The target is a helix-turn-helix protein from Actinomycetes.

Target sequence: MSQRPSPRGGTEAHPRDRPEYLVTEELAARFRTADSTIRYWRMIGYGPRGVKVGRRVLYSLAEVEKFEAELAASSETA

Starting nanobody, numbered sequentially along the chain: QVQLVESGGGLVQAEGSLRLSCLVSGDGAILPGAGWYRQAPGKQREFVARINYYGEIAYADSVRGRFTISKDNSKKTLYLQMGSLQPEDTAVYYCRLEFFSSYWGQGTQVTVSS

This is the structural model for those sequences.
Amino acid sequence: MSQRPSPRGGTEAHPRDRPEYLVTEELAARFRTADSTIRYWRMIGYGPRGVKVGRRVLYSLAEVEKFEAELAASSETA
Amino acid sequence: QVQLVESGGGLVQAEGSLRLSCLVSGDGAILPGAGWYRQAPGKQREFVARINYYGEIAYADSVRGRFTISKDNSKKTLYLQMGSLQPEDTAVYYCRLEFFSSYWGQGTQVTVSS
């Protein structure tokens, strides 16, 4: 689905000024991987830390960005 | 691929201490999860300790309070600090990466004399 244009960027399926939460399928899309990969990460204790809210696991943008920073740092150890 | 190099084993007197290290080398090495196992002569290999990506730790009951697992992601190294060692801790200790396929080191011998 094409992204709606925004005059400021950082627009909106989610709140603009505050930490947002991703659900499993949004996290999978962000990493260009399958939902099952994200569920496997949860099973083994890997990836961004999620918070269980009812039947859903939510991933704050802060935790996702922390994980991305750690991946970037480790890719430079070669 | 991925290689595991264990070190720090040896002979130690009862009540002594050793620190084992396991260096993980190869491509893409964040430690997604890792652990220590041991095998005494004539026994099955048994779980000792593991640590996941978040740093959450589990120990076998027989070593809780005496052994400490840790990791250093920047050095790609897993550690096992073993204190209050007893003769029954005598075994070959193996490190292992924990995910869909398991990688094992060659093992390092720990011998605890009374």

All structures and binding effects described here are computed predictions, and none has been measured.

## Mutant 1: P32L/Y54T/F100Y

With P32L/Y54T/F100Y, binding to the target drops sharply, per model. In the parent sequence, Pro32 rests on the target's Tyr46 and Phe100 on its Tyr40, while Tyr54 lies along the target's Gly45–Arg49 loop and hydrogen-bonds to its backbone. The mutant has no reliable placement. Threonine may be too short to cover the loop, but the three replacements cannot be judged separately.

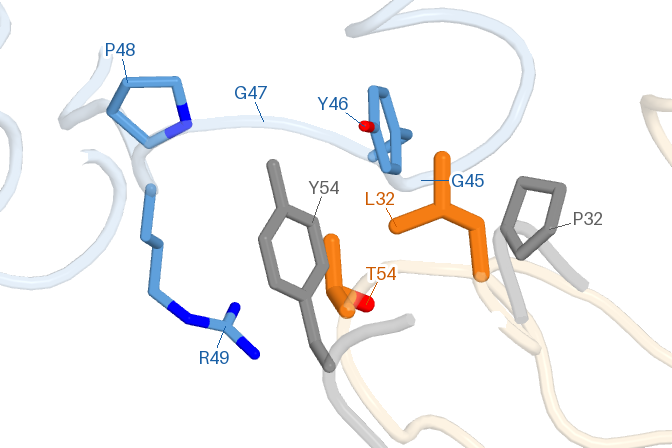
Y54T and P32L are overlaid on the parent's pose by target residues Gly45–Arg49, with old side chains gray, new ones orange and the target blue. The close-ups each come from a single predicted structure, whose polar contacts are dashed; the text counts only contacts that most of the models share.

## Mutant 2: F100D

Predicted binding, given F100D, stays level. Phe100 in CDR3 packs against the target's Tyr40 and makes a backbone hydrogen bond to it, whereas aspartate keeps no lasting contact. The ring therefore seems dispensable, though removing it gains nothing and the parent sequence stays.

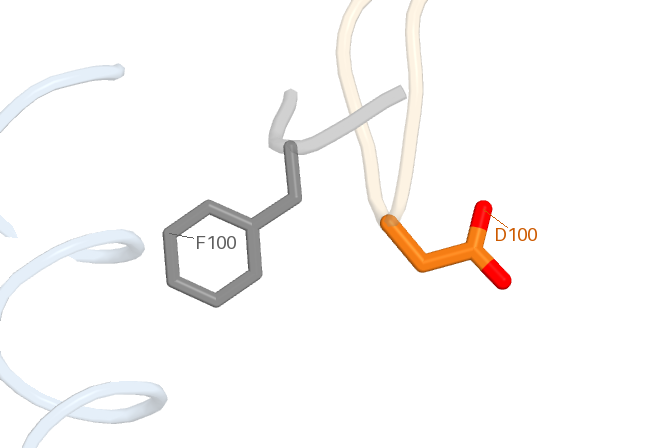
F100D is shown with the old binder overlaid on the new pose and no target residue close enough to draw.

## Mutant 3: Y53F/Y54F/F99G

Once Y53F/Y54F/F99G is adopted, the binder is predicted to bind much more loosely. The parent's Tyr53, in CDR2, packs against the target's Tyr46, Gly47 and Phe67 and hydrogen-bonds to Glu70. Phenylalanine removes the hydroxyl here and at position 54, and glycine removes a CDR3 ring that only grazes the target's Tyr40. No dependable pose remains. Lost hydrogen bonds are a plausible cause, though a more flexible CDR3 could contribute.

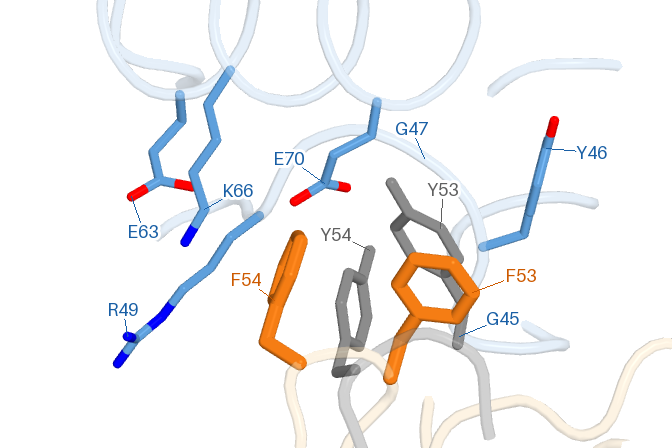
Y53F and Y54F appear with target residues including Tyr46, Arg49 and Glu70.

## Mutant 4: N52K

With N52K, modelled binding drops. The binder's Asn52 sits against the target's Gly45, and with lysine the complex can no longer be placed with confidence. A long, charged side chain may fit poorly so close to the target's backbone.

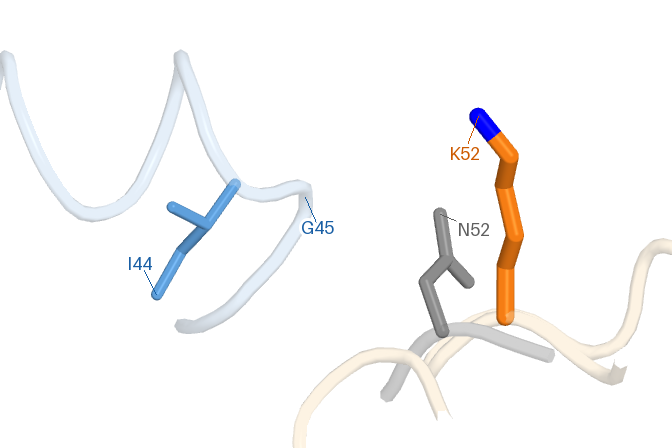
N52K is shown beside the target's Ile44 and Gly45.

## Mutant 5: S101R

Predicted binding, given S101R, rises greatly. Neither serine nor arginine at this CDR3 position holds a contact with the target, but the binder's nearby Phe99 now packs against the target's Ile44. The effect may be indirect, through the shape of CDR3, although the contacts hardly explain its size. This mutant becomes the parent sequence.

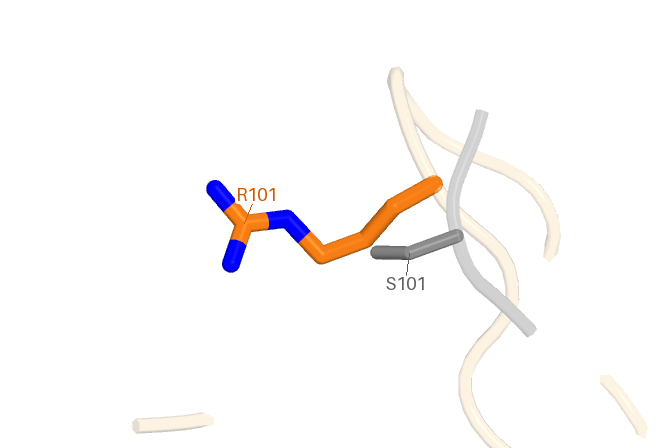
S101R is shown with no target residue near enough to draw.

## Mutant 6: G33L

Once G33L is adopted, the binder is expected to bind more tightly. Gly33 in CDR1 has no side chain to offer, whereas leucine reaches the target's Ile44. Burying these nonpolar surfaces against each other probably outweighs the loss of a contact between the binder's Ile30 and the target's Tyr46. G33L joins the parent sequence.

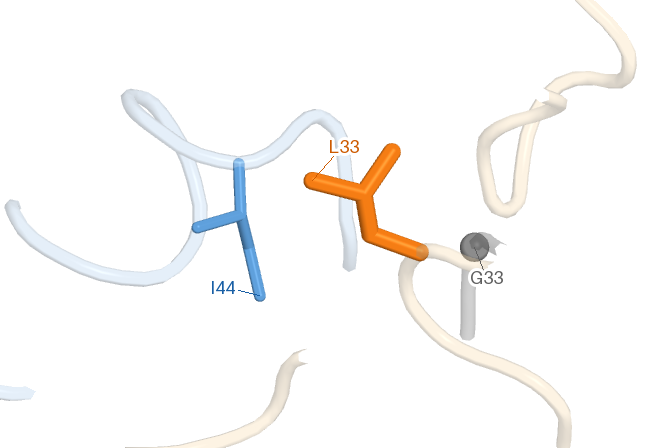
G33L is shown next to the target's Ile44.

## Mutant 7: F100D

With F100D on the updated parent sequence, binding holds steady, per model. Position 100 again loses its hold on the target's Tyr40. The binder's Phe99 takes over the backbone hydrogen bond but lets go of the target's Ile44, which suggests that CDR3 can trade one contact for another. Phe100 is retained.

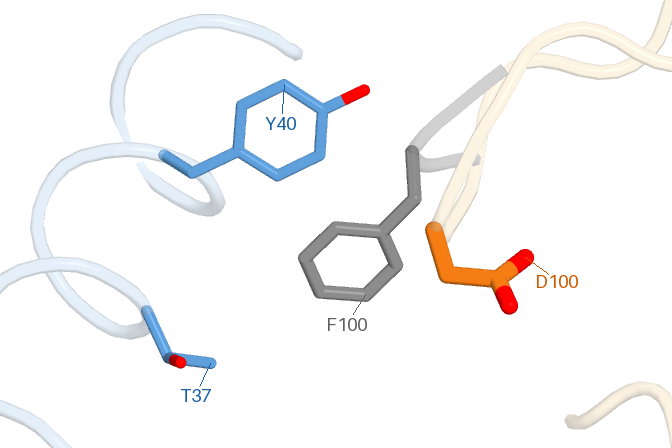
F100D is shown near the target's Thr37 and Tyr40.

## Mutant 8: I30P/A34M/I57T

Computed binding, given I30P/A34M/I57T, rises. Pro30 in CDR1 touches the target's Leu71 and Ser74 just as isoleucine does, and positions 34 and 57 make no regular contact before or after. What changes is that the target's Ser74 gains hydrogen bonds from the backbone of the binder's Gly28 and Ala29 and from framework Lys76. Proline may stiffen CDR1 in a suitable shape, but no replacement can take the credit alone. All three enter the parent sequence.

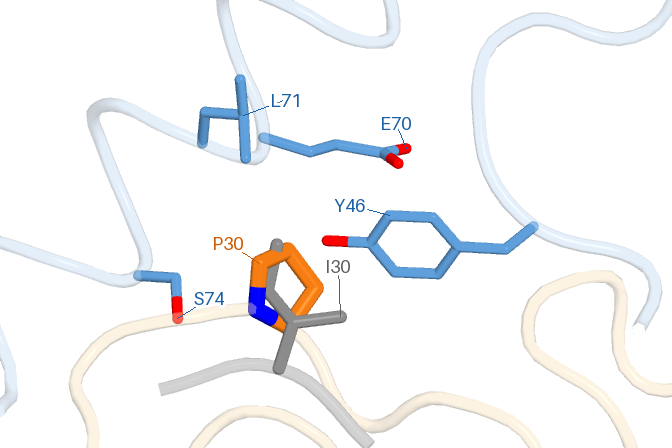
I30P is shown among the target's Tyr46, Glu70, Leu71 and Ser74.

## Mutant 9: E98F

Once E98F is adopted, the binder is predicted to bind more loosely. At this CDR3 position, glutamate and phenylalanine alike only brush the target's Tyr40 and Ile44. The ring finds no new packing, and the contacts do not explain the decline.

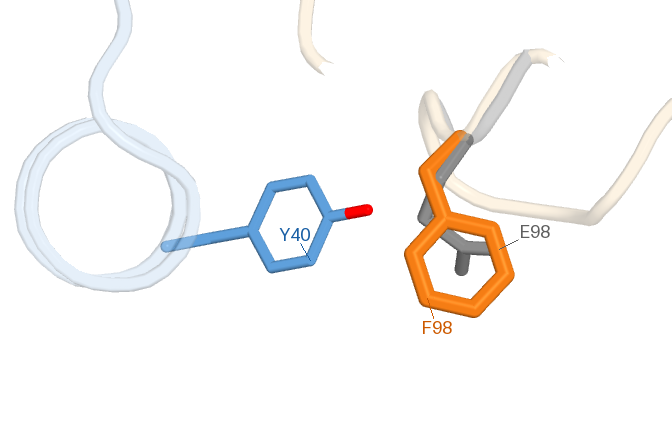
E98F is shown near the target's Tyr40.

## Mutant 10: G28S/P32L/F100Y

With G28S/P32L/F100Y, modelled binding falls steeply. The binder's Tyr100 keeps its contacts with the target's Tyr40 and adds a hydrogen bond to Trp41, and Leu32 still rests on the target's Tyr46. However, Ser28 loses the backbone bonds that glycine makes to the target's Ser74 and Ser75, and the binder's Ala29 and Pro30 also lose their grip on that helix. Changing a glycine and a proline may reshape CDR1, though the cause is not isolated.

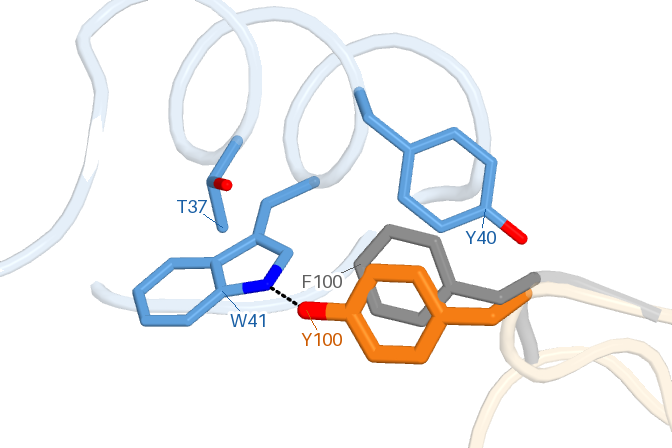
F100Y is shown with the target's Thr37, Tyr40 and Trp41.

## Mutant 11: Y53N

Predicted binding, given Y53N, drops sharply. The binder's Tyr53 spans the target's loop and helix, pairing its backbone with Gly45, packing against Tyr46, Gly47 and Phe67, and bonding to Glu70. With asparagine, no trustworthy pose emerges. It can form hydrogen bonds, but probably lacks the reach and flat surface this site needs.

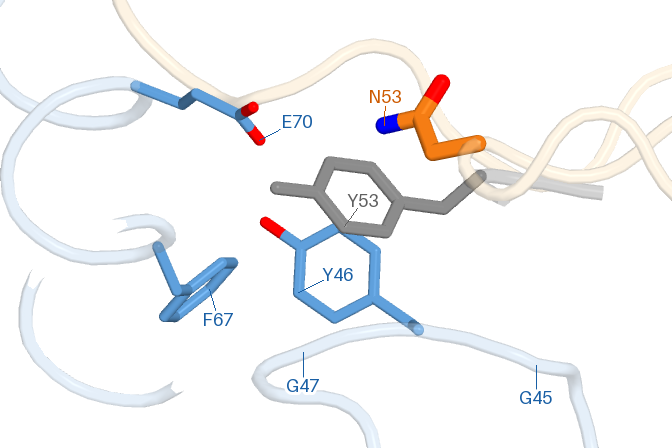
Y53N is overlaid on the parent's pose among the target's Gly45–Gly47, Phe67 and Glu70.

## Mutant 12: E56D

Once E56D is adopted, the binder is expected to bind as before. The shorter aspartate preserves the salt bridge from CDR2 to the target's Arg49, so the exact length of the acidic side chain seems unimportant. The parent sequence keeps Glu56.

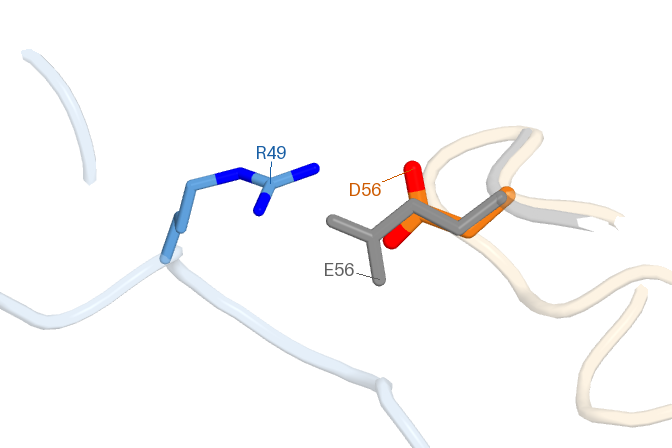
E56D is shown with the target's Arg49.

## Mutant 13: Y53H

With Y53H, binding holds steady, per model. Histidine keeps tyrosine's contacts, including the hydrogen bond to the target's Glu70, and adds a bond to the backbone of Gly47. In CDR1, Gly28, Ala29 and Pro30 slip from the target's Ser74, and Pro30 meets Glu70 instead. An aromatic ring with a hydrogen-bond donor seems sufficient at position 53, but brings no net gain, so tyrosine stays.

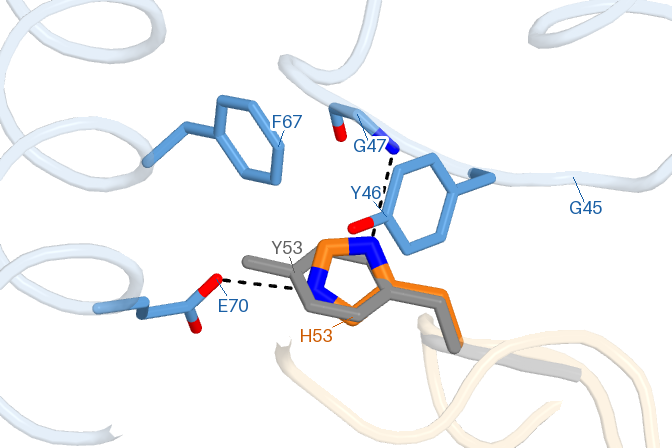
Y53H is shown among the target's Gly45–Gly47, Phe67 and Glu70.

## Mutant 14: P30N

Predicted binding, given P30N, stays level. The binder's Asn30 leaves the target's Leu71 and Ser74 to pack against and hydrogen-bond with Tyr46. The binder's Gly28 and Ala29 lose their bonds to Ser74, and its Tyr53 loses touch with the target's Gly47. The new contacts may offset these losses, suggesting that CDR1 has more than one workable arrangement. Pro30 is retained.

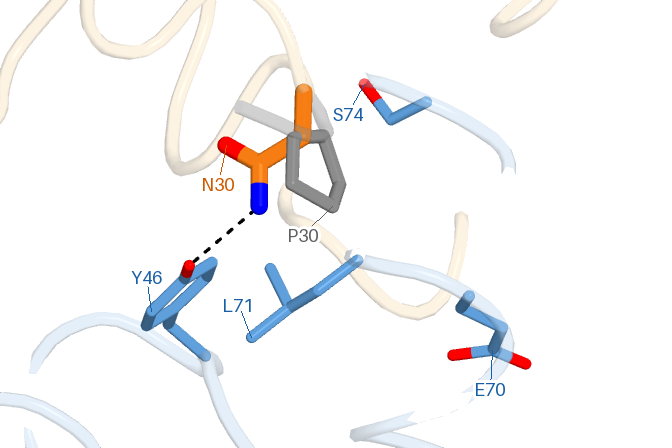
P30N is shown with the target's Tyr46, Glu70, Leu71 and Ser74.

## Mutant 15: R101G

Once R101G is adopted, modelled binding is about the same as before. Arg101 has no lasting target contact, and glycine only skims the target's Tyr40. The earlier gain from S101R therefore seems not to require arginine's charge or length, and may owe more to removing serine. The parent sequence keeps Arg101.

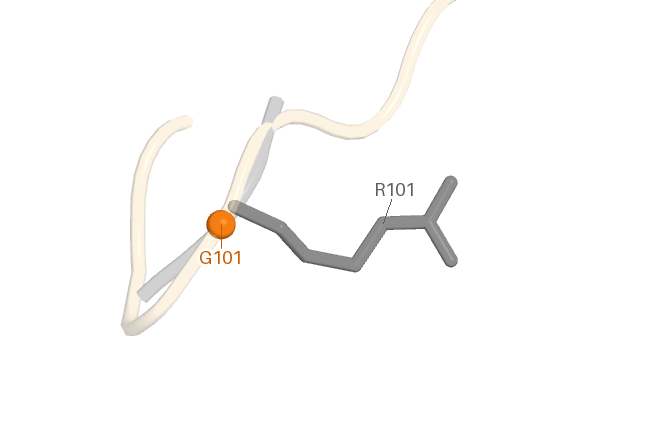
R101G is shown with no target residue within drawing range.

## Mutant 16: A29V/Y53M/Y54F

With A29V/Y53M/Y54F, computed binding drops heavily. Valine adds bulk where the binder's Ala29 bonds to the target's Ser74, methionine removes the ring and donor facing the target's Phe67 and Glu70, and phenylalanine removes the hydroxyl beside the target's loop. The pose becomes uncertain. The CDR2 replacements are likely suspects, but their shares are unknown.

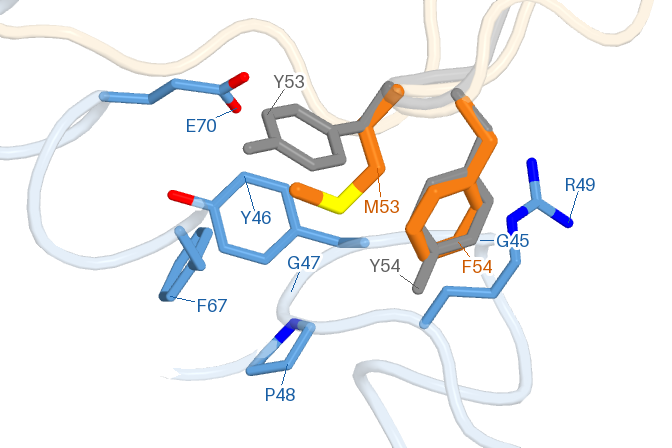
Y53M and Y54F are overlaid on the parent's pose by the target's Gly45–Arg49, Phe67 and Glu70.

## Mutant 17: Y53L

Predicted binding, given Y53L, falls sharply. Leucine is nonpolar, but it offers neither tyrosine's flat face to the target's Tyr46 and Phe67 nor a donor to Glu70, and no convincing pose is found. Together with the asparagine and histidine mutants, this suggests that neither polarity nor hydrophobicity is enough alone.

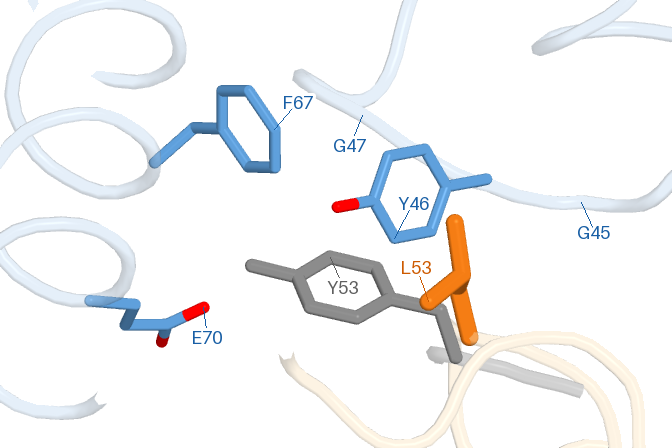
Y53L is overlaid on the parent's pose among the target's Gly45–Gly47, Phe67 and Glu70.

## The resulting design

The best design overall is mutant 8, which carries I30P/G33L/A34M/I57T/S101R. It has a confidently modelled interface and is predicted to bind far better than the starting nanobody.

Final sequence: QVQLVESGGGLVQAEGSLRLSCLVSGDGAPLPLMGWYRQAPGKQREFVARINYYGETAYADSVRGRFTISKDNSKKTLYLQMGSLQPEDTAVYYCRLEFFRSYWGQGTQVTVSS

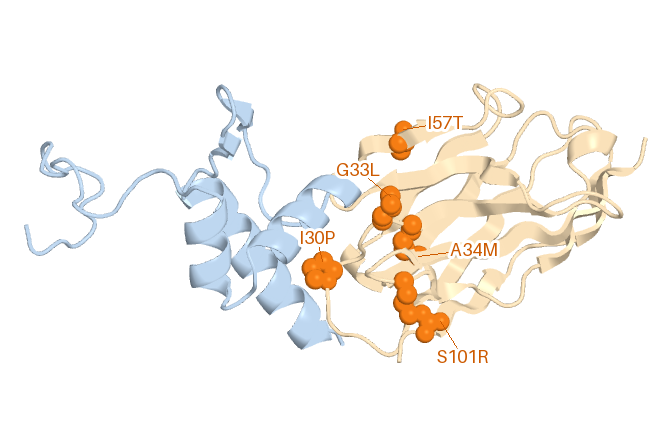
The final complex shows the target in pale blue, the binder in pale orange and the side chains that differ from the start as orange spheres.

The predictions favor a binder anchored by CDR2 on the target's Gly45–Arg49 loop. Binder position 53 appears to need an aromatic ring that can donate a hydrogen bond to the target's Glu70, with tyrosine and histidine both serving. Tyr54 is worth keeping for its broad coverage of the loop, although it is never replaced alone. The compact Asn52 suits the approach to the target's Gly45, and either acid at position 56 pairs with the target's Arg49.

Around this anchor, the predictions favor a nonpolar side chain such as Leu33 against the target's Ile44, which the binder's Phe99 also covers. CDR1 residues 28–30 meet the target's helix from Leu71 to Ser75, though some of those contacts can be traded for others. In CDR3, position 100 tolerates aspartate, and position 101 fares better with arginine or glycine than with serine.

The replacements to avoid, on these predictions, are asparagine or leucine at 53, lysine at 52 and phenylalanine at 98. Combinations that remove the binder's Tyr54 or Pro32 also fare poorly, even when one of their parts adds a hydrogen bond.